Mutating a minibinder against a DUF2237 family protein

The starting design is a helical minibinder of 64 residues that lays its second helix across a surface made mostly of loops on its target, a DUF2237 family protein.

Target sequence: MRLIISLFLLFQLIQLIQSMQVKQALNVFSRPLQLCCNNPKTGFFRDGFCNTNALDAGRHLVCVKVTNDFLKFSKQRGNDLITPIPEYNFPGLKHGDCWCLCVLRWKEAFEAGKAPYINLEATHIKTLEYVKLEDLMKYDISKLPQFQQSINIMNDSL

Starting design: MLSEEEIFEIFKYMGEKYDDRYLLAMSAAIKETGFDIEKIYETLSKDEIAKKIVEEAKKEVLKQ

A model of the two together, with the target as the first chain:
Amino acid sequence: MRLIISLFLLFQLIQLIQSMQVKQALNVFSRPLQLCCNNPKTGFFRDGFCNTNALDAGRHLVCVKVTNDFLKFSKQRGNDLITPIPEYNFPGLKHGDCWCLCVLRWKEAFEAGKAPYINLEATHIKTLEYVKLEDLMKYDISKLPQFQQSINIMNDSL
Amino acid sequence: MLSEEEIFEIFKYMGEKYDDRYLLAMSAAIKETGFDIEKIYETLSKDEIAKKIVEEAKKEVLKQ
Repeated sequence: MRLIISLFLLFQLIQLIQSMQVKQALNVFSRPLQLCCNNPKTGFFRDGFCNTNALDAGRHLVCVKVTNDFLKFSKQRGNDLITPIPEYNFPGLKHGDCWCLCVLRWKEAFEAGKAPYINLEATHIKTLEYVKLEDLMKYDISKLPQFQQSINIMNDSL
Repeated sequence: MLSEEEIFEIFKYMGEKYDDRYLLAMSAAIKETGFDIEKIYETLSKDEIAKKIVEEAKKEVLKQ
């Protein structure tokens, strides 16, 4: 009886400890999710991270740098990211702004040849439930010639 | 009375159809009420911008 009670209490304690574990949000490389934007803060929690939970039904997982071409396309498709909404403290997006974009909106833009480039280190691992990693990597902002050229200029100046 | 499951299905429909507008409205409601599902739903239902899409989503979800 005492041994059975002790094993039961140990089992209950193990279950409690497991339920209290803090889950680290991960990016598409299974590394710690990086900050997408700090100014303005983006993300479902408006904390600058493309993190998510069950209430984030839109799955705002993809950290993008928006372009005019994408913003125009997305507005035409019913996702107006240009027009300010002061009631929600949303100033509207402009070319070069970063945003935690709905994964299905990124996928739609990708299929139409209008996808914005991605900061993959700041893109949530759940994105892989909707889009293949190989397709995301085609839009890796760190691989753009303009990004690489900016790094070369900075290194030359140092 | 809507169950929590019905409310989650309504939110799922809103997020799939209205995406970033759902994000902005939901984020504002959570800031006001915390993560109380029923209070969030009530807040969205009264919000002048969100209430139309809440009503549309409710009709579509509960018809199924």

All structures and effects on binding here are computed, so they are plausible guesses rather than measurements.

On that helix, Asp20 hydrogen-bonds to the target's His60, Asn79 and Trp99, Leu23 rests on the target's Phe44 and His60, and Leu24 meets the target's Tyr88 and Phe90. Elsewhere, the binder's Phe8, Phe11, Phe35 and Ile37 gather around target Leu55.

1. Q: Binder Leu23 sits against target Phe44 and His60, and binder Ala50 grazes target Tyr88. Suppose L23Q and A50W are present. Does the design become a poorer binder? A: Yes, a poorer one, by prediction. The variant has no reliable placement on the target. Burying a polar glutamine or fitting in a bulky tryptophan could each be costly, and this step cannot separate them.

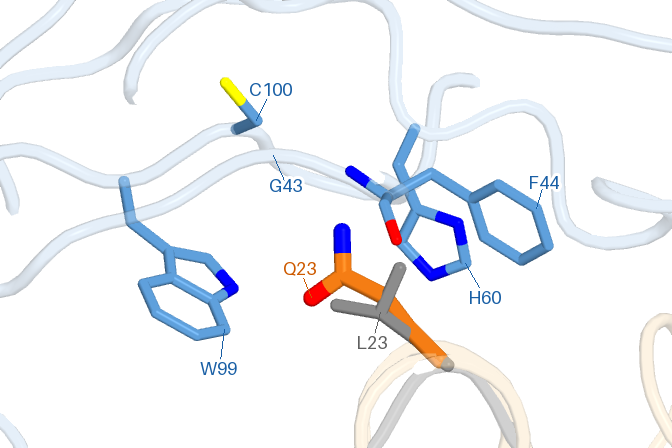
L23Q is shown near target Phe44, His60 and Trp99, with the old side chain gray, the new one orange and target residues blue. Dashes in these pictures mark polar contacts in a single prediction; the description keeps to bonds found in a majority of the models.

2. Q: Binder Leu24 lies on target Tyr88 and Phe90, while binder Ser27 brushes target Phe44 and Arg46. How does binding shift with L24I and S27E? A: It is predicted to weaken, and no dependable bound arrangement emerges. Isoleucine branches near the backbone and may fit the rings less well, or glutamate may crowd target Phe44.

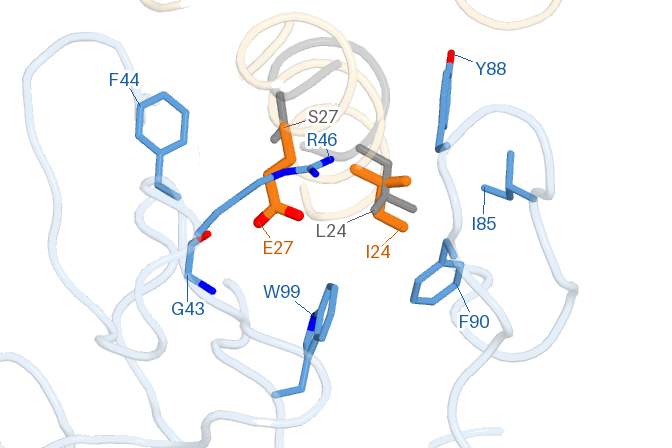
L24I and S27E are shown with target Phe44, Arg46, Tyr88 and Phe90.

3. Q: What is the expected affinity change for L23A, which trims the leucine touching target Phe44 and His60? A: None to speak of, so the starting design remains the running best. Alanine still reaches both rings, and binder Ser27 gains a hydrogen bond to the backbone of target Phe44. Small adjustments like this may offset the lost bulk.

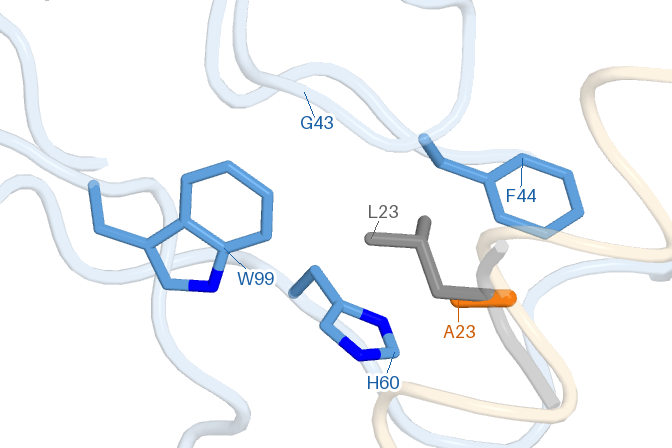
L23A is shown beside target Phe44 and His60.

4. Q: Binder Asp19 contacts target Asn79 and Cys102 and forms a salt bridge with target Arg105. Does D19T favour binding or disfavour it? A: It favours predicted binding and joins the running best. Threonine hydrogen-bonds to target Asn79 and Arg105, stays against Cys102, and bonds through its backbone to target His60. This network seems worth more than the salt bridge it replaces.

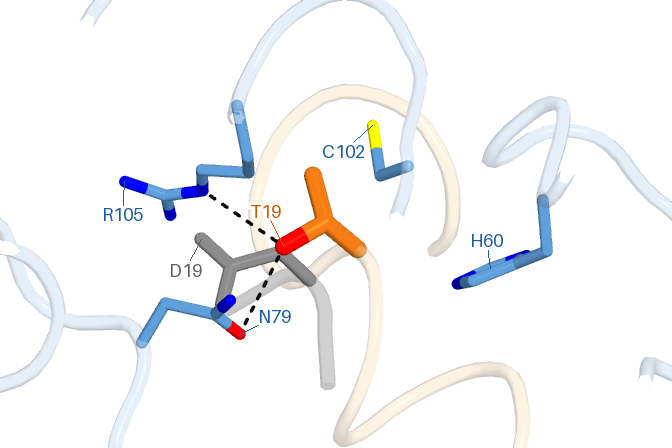
D19T is shown among target His60, Asn79, Cys102 and Arg105.

5. Q: Binder Leu23 touches target Gly43, Phe44 and His60, and binder Ile49 touches target Glu87 and Tyr88. Given L23S and I49E, is this a poorer binder? A: Yes, it is expected to be. Serine hydrogen-bonds to target His60 but leaves Gly43 and Phe44, while glutamate lies on target Ile85 and Tyr88, near the negative Glu87. Lost packing, charge repulsion or both may be responsible.

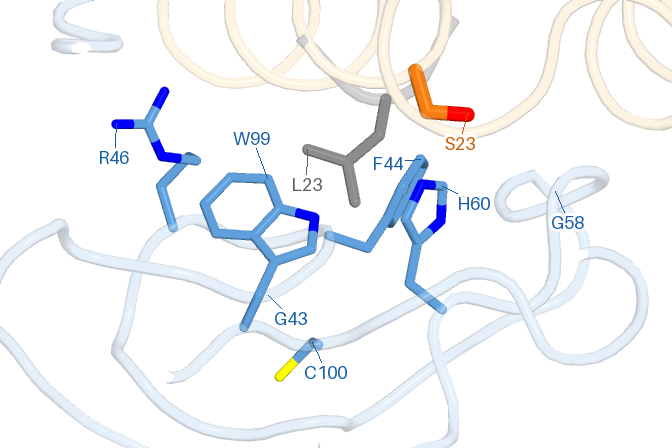
L23S is shown with target Gly43, Phe44 and His60.

6. Q: How does binding shift if L23Y replaces the leucine against target Gly43, Phe44 and His60? A: Modelled binding weakens. Tyrosine keeps those partners, reaches target Trp99 and hydrogen-bonds to the Gly43 and Phe44 backbones, but binder Ser27 loses target Arg46. The ring may be too large to sit comfortably, despite its added contacts.

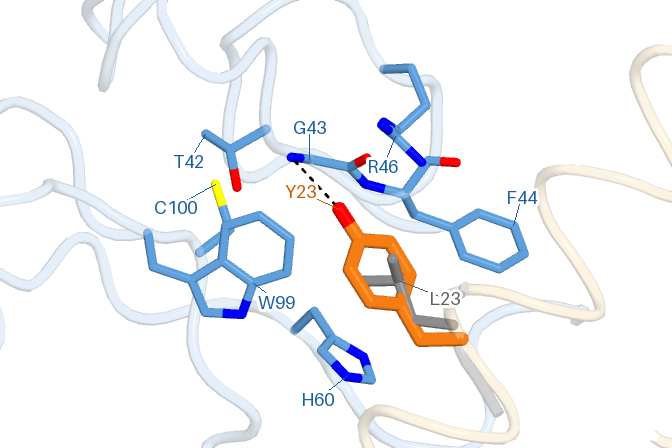
L23Y is shown with target Gly43, Phe44, His60 and Trp99.

7. Q: Phe35, in a binder loop, leans on target Met20 and Leu55. What is the expected affinity change for F35E? A: An increase, and the mutation is kept. Glutamate still lies against target Leu55 and adds a hydrogen bond to target Asn53. Its carbon stem and polar tip probably suit this mixed patch.

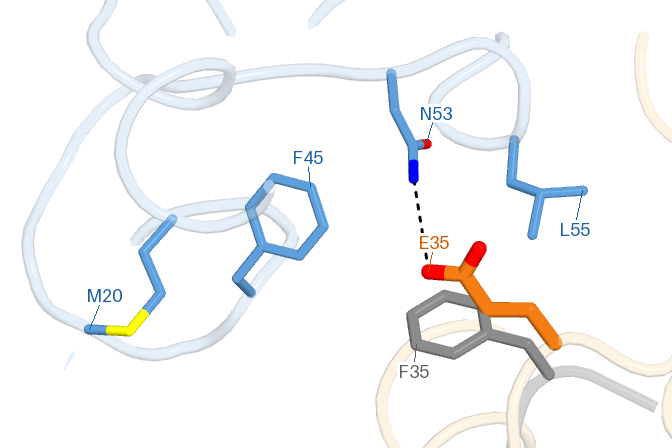
F35E is shown near target Met20, Asn53 and Leu55.

8. Q: Binder Tyr18 skims target Asn79, while binder Thr19 hydrogen-bonds to target His60, Asn79 and Arg105. Do Y18T and T19L together favour binding or disfavour it? A: They strongly disfavour it in the prediction, leaving the binder's placement uncertain. Leucine lacks threonine's hydrogen-bonding hydroxyl, a plausible cause, although losing the tyrosine from helix 1 may matter too.

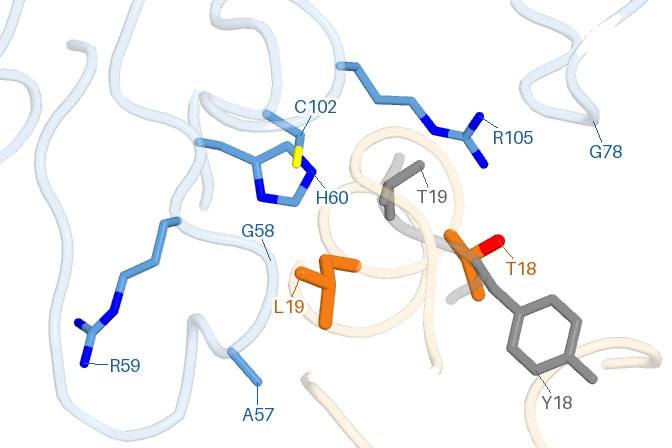
Y18T and T19L are laid onto the earlier design's pose, near target His60, Cys102 and Arg105.

9. Q: Glu16, on binder helix 1, only just reaches target Ala57. Suppose E16L is present. Does the binder become poorer? A: No, it is predicted to be about as good as before, and the running best stands. Leucine merely grazes target Ala57 and Leu104, probably burying too little surface to help.

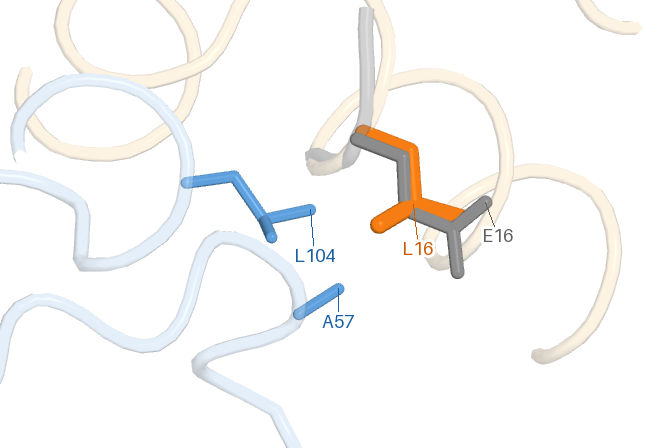
E16L is shown with target Ala57 and Leu104.

10. Q: Ala28, on binder helix 2, rests against target Tyr88. How does binding shift with A28L? A: It is expected to weaken. Leucine keeps that contact, but binder Phe11 loses target Leu55, binder Leu24 loses target Trp99, and the backbone of binder Asp20 loses its bond to target Asn79. The branched side chain may nudge the whole binder out of position.

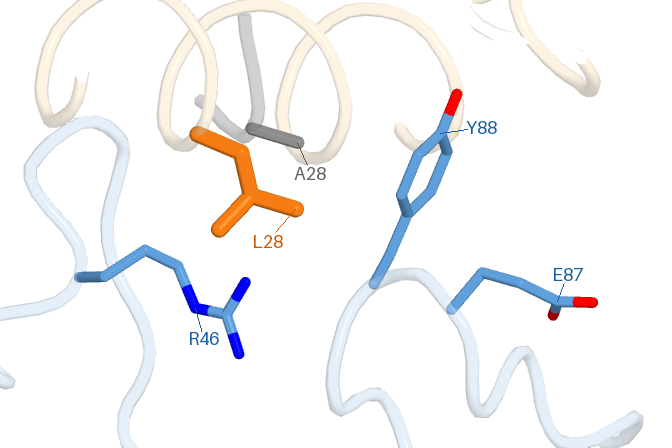
A28L is shown with target Arg46, Glu87 and Tyr88.

11. Q: Arg21, on binder helix 2, lies against target Ile85. What is the expected affinity change for R21L? A: An increase, so it enters the running best. Leucine makes only glancing contact with target Asn79, Ile85 and Tyr88, which hardly explains the gain. Removing a charge beside a largely nonpolar patch may help.

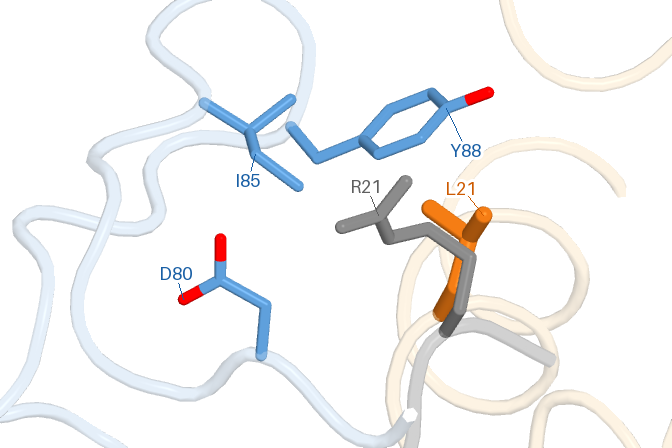
R21L is shown near target Asp80, Ile85 and Tyr88.

12. Q: Glu4, on binder helix 1, has no lasting contact with the target. Does E4D favour binding or disfavour it? A: Neither, the prediction suggests, and it is not kept. Aspartate retains the charge and likewise stays off the interface.

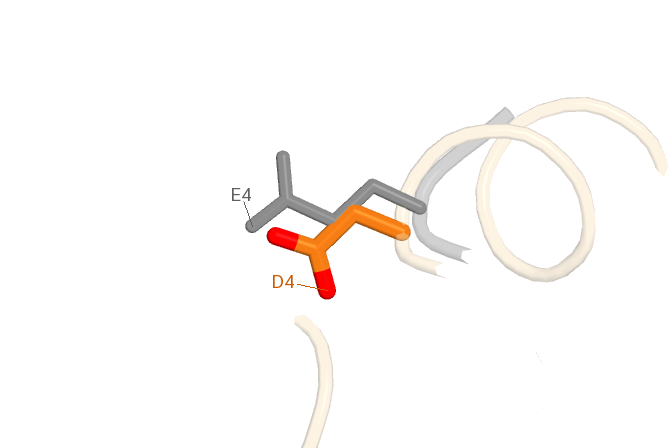
E4D is shown with no target residue near enough to draw.

13. Q: Binder Asp20 hydrogen-bonds to target His60, Asn79 and Trp99, and Ile40, on binder helix 3, brushes target Leu55. With D20N and I40L, is this a poorer binder? A: No, a better one is predicted, and both mutations carry forward. Asparagine gives up the side-chain bonds to target His60 and Asn79 but keeps the one to Trp99 and a backbone bond to Asn79. Leucine settles against target Leu55, and binder Tyr22 gains contact with target Asp56. A neutral amide may be easier to bury, or the closer packing may help, but neither mutation is tested alone.

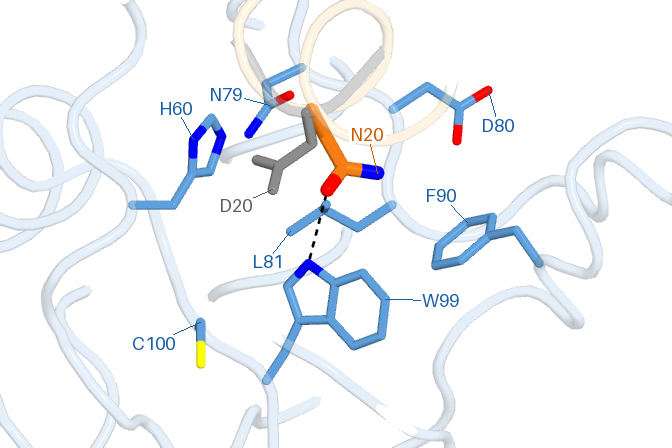
D20N is shown among target His60, Asn79, Leu81 and Trp99.

14. Q: Ile37, on binder helix 3, now only skims target Leu55. How does binding shift with I37M? A: It is predicted to stay about level, so isoleucine remains. Methionine touches the same residue just as lightly, and binder Tyr22 loses target Asp56 at no evident cost.

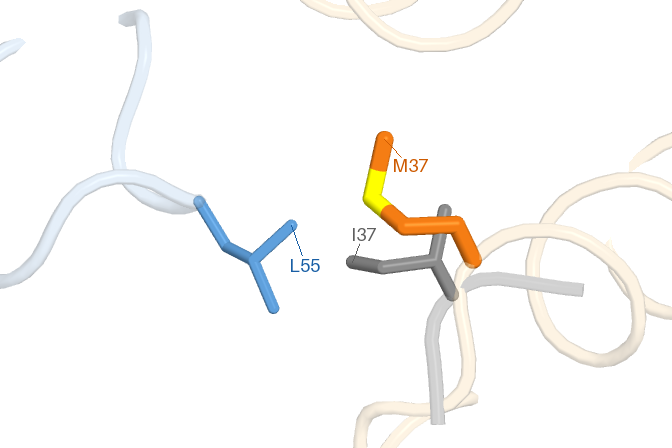
I37M is shown beside target Leu55.

15. Q: Binder Leu40 presses on target Leu55. What is the expected affinity change for L40F? A: A large decrease. Phenylalanine still meets target Leu55, but contacts rearrange elsewhere: binder Tyr22 leaves target Asp56 and Ala57, and binder Asn20 loses its packing against target Trp99 while bonding to the backbone of target Asp80. The larger ring may disturb how the helices sit.

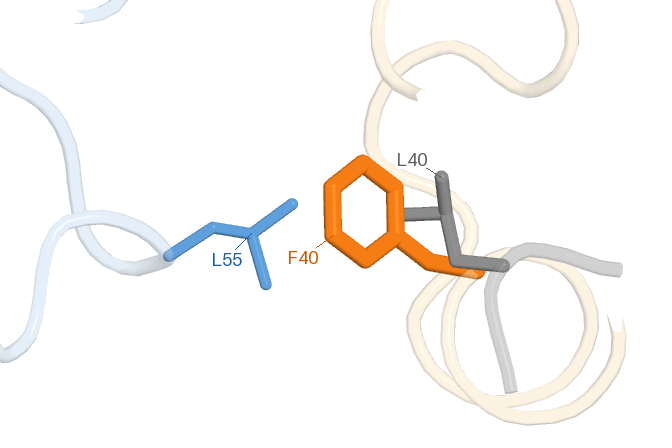
L40F is shown beside target Leu55.

16. Q: Binder Leu23 still nestles against target Gly43, Phe44 and His60. Does L23R favour binding or disfavour it? A: It strongly disfavours computed binding. Arginine reaches target Trp99 and hydrogen-bonds to the backbone of target Cys100, but binder Thr19 loses its bonds to target His60 and Asn79. A long, charged side chain in this aromatic pocket probably disrupts the neighbouring network.

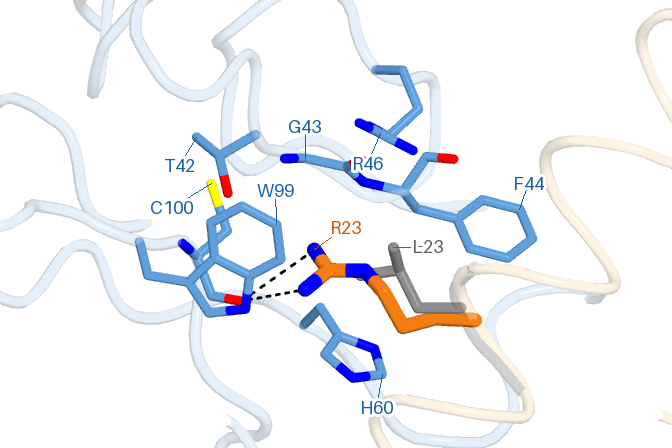
L23R is shown with target Phe44, His60, Trp99 and Cys100.

17. Q: Suppose I37R replaces the isoleucine at the edge of target Leu55. Does the binder become poorer? A: No, its predicted binding is about as good as before, and the running best is unchanged. Arginine finds no stable partner on the target, suggesting that this position contributes little.

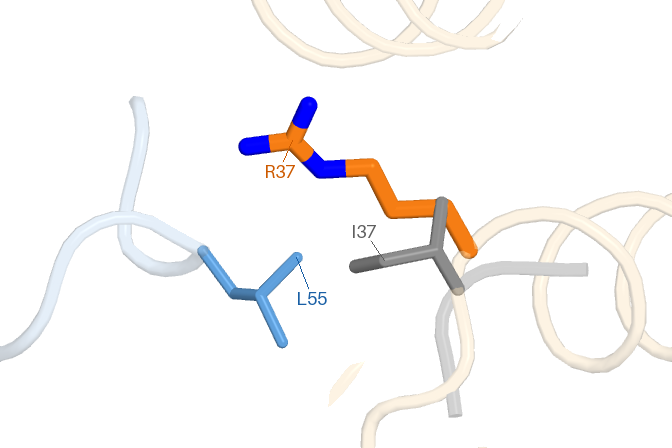
I37R is shown with target Leu55.

18. Q: How does binding shift if A28E replaces the alanine against target Tyr88? A: No real shift is expected, and alanine stays. Glutamate keeps the contact, while binder Ser27 loses its bond to the backbone of target Phe44. Size alone therefore cannot explain step 10, and glutamate's flexibility may make it easier to accommodate than leucine.

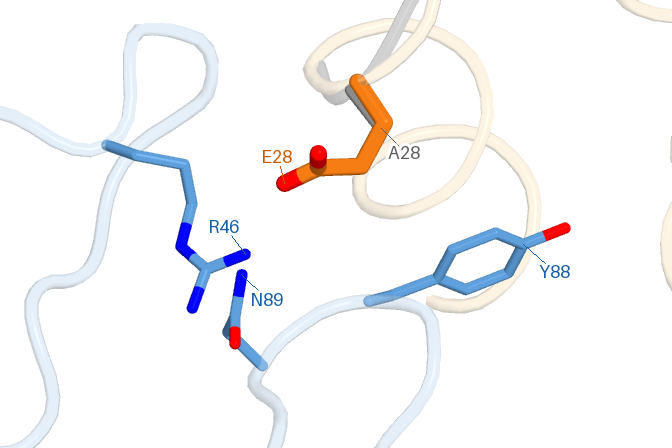
A28E is shown with target Arg46, Tyr88 and Asn89.

The best design overall comes from step 13. It carries D19T, D20N, R21L, F35E and I40L, is predicted to bind far better than the start, and has a confidently modelled interface.

Final design: MLSEEEIFEIFKYMGEKYTNLYLLAMSAAIKETGEDIEKLYETLSKDEIAKKIVEEAKKEVLKQ

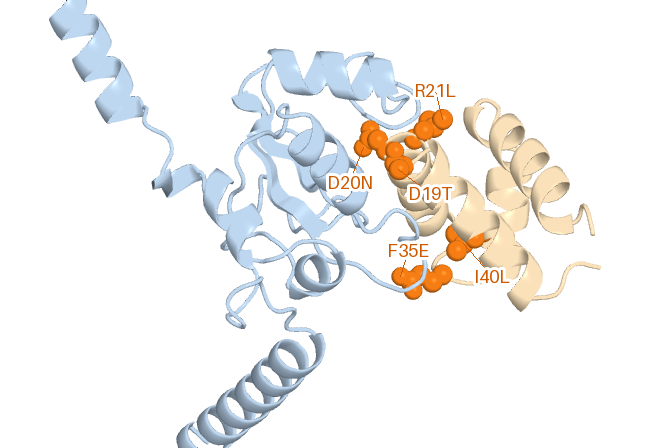
The final complex is shown with the target pale blue, the binder pale orange and the side chains that differ from the start as orange spheres.

Against this target, the predictions favour an interface carried by binder helix 2 and the loop just before it. They favour a small hydrogen-bonding threonine at position 19, facing target Asn79 and Arg105, and a polar residue at 20 that bonds to target Trp99. Along the helix they prefer leucine to arginine at 21, accept leucine or alanine at 23 against target Phe44 and His60, and retain leucine at 24 against target Tyr88, Phe90 and Trp99. Around target Leu55, they favour glutamate at binder position 35, within reach of target Asn53, and leucine over phenylalanine at 40.

Binder positions 4, 16 and 37 appear tolerant of the mutations tried. The predictions argue against tyrosine or arginine at 23, leucine at 28, and the combination of Y18T with T19L. Here a larger side chain can gain contacts of its own and still lower predicted affinity, apparently by unsettling those of its neighbours.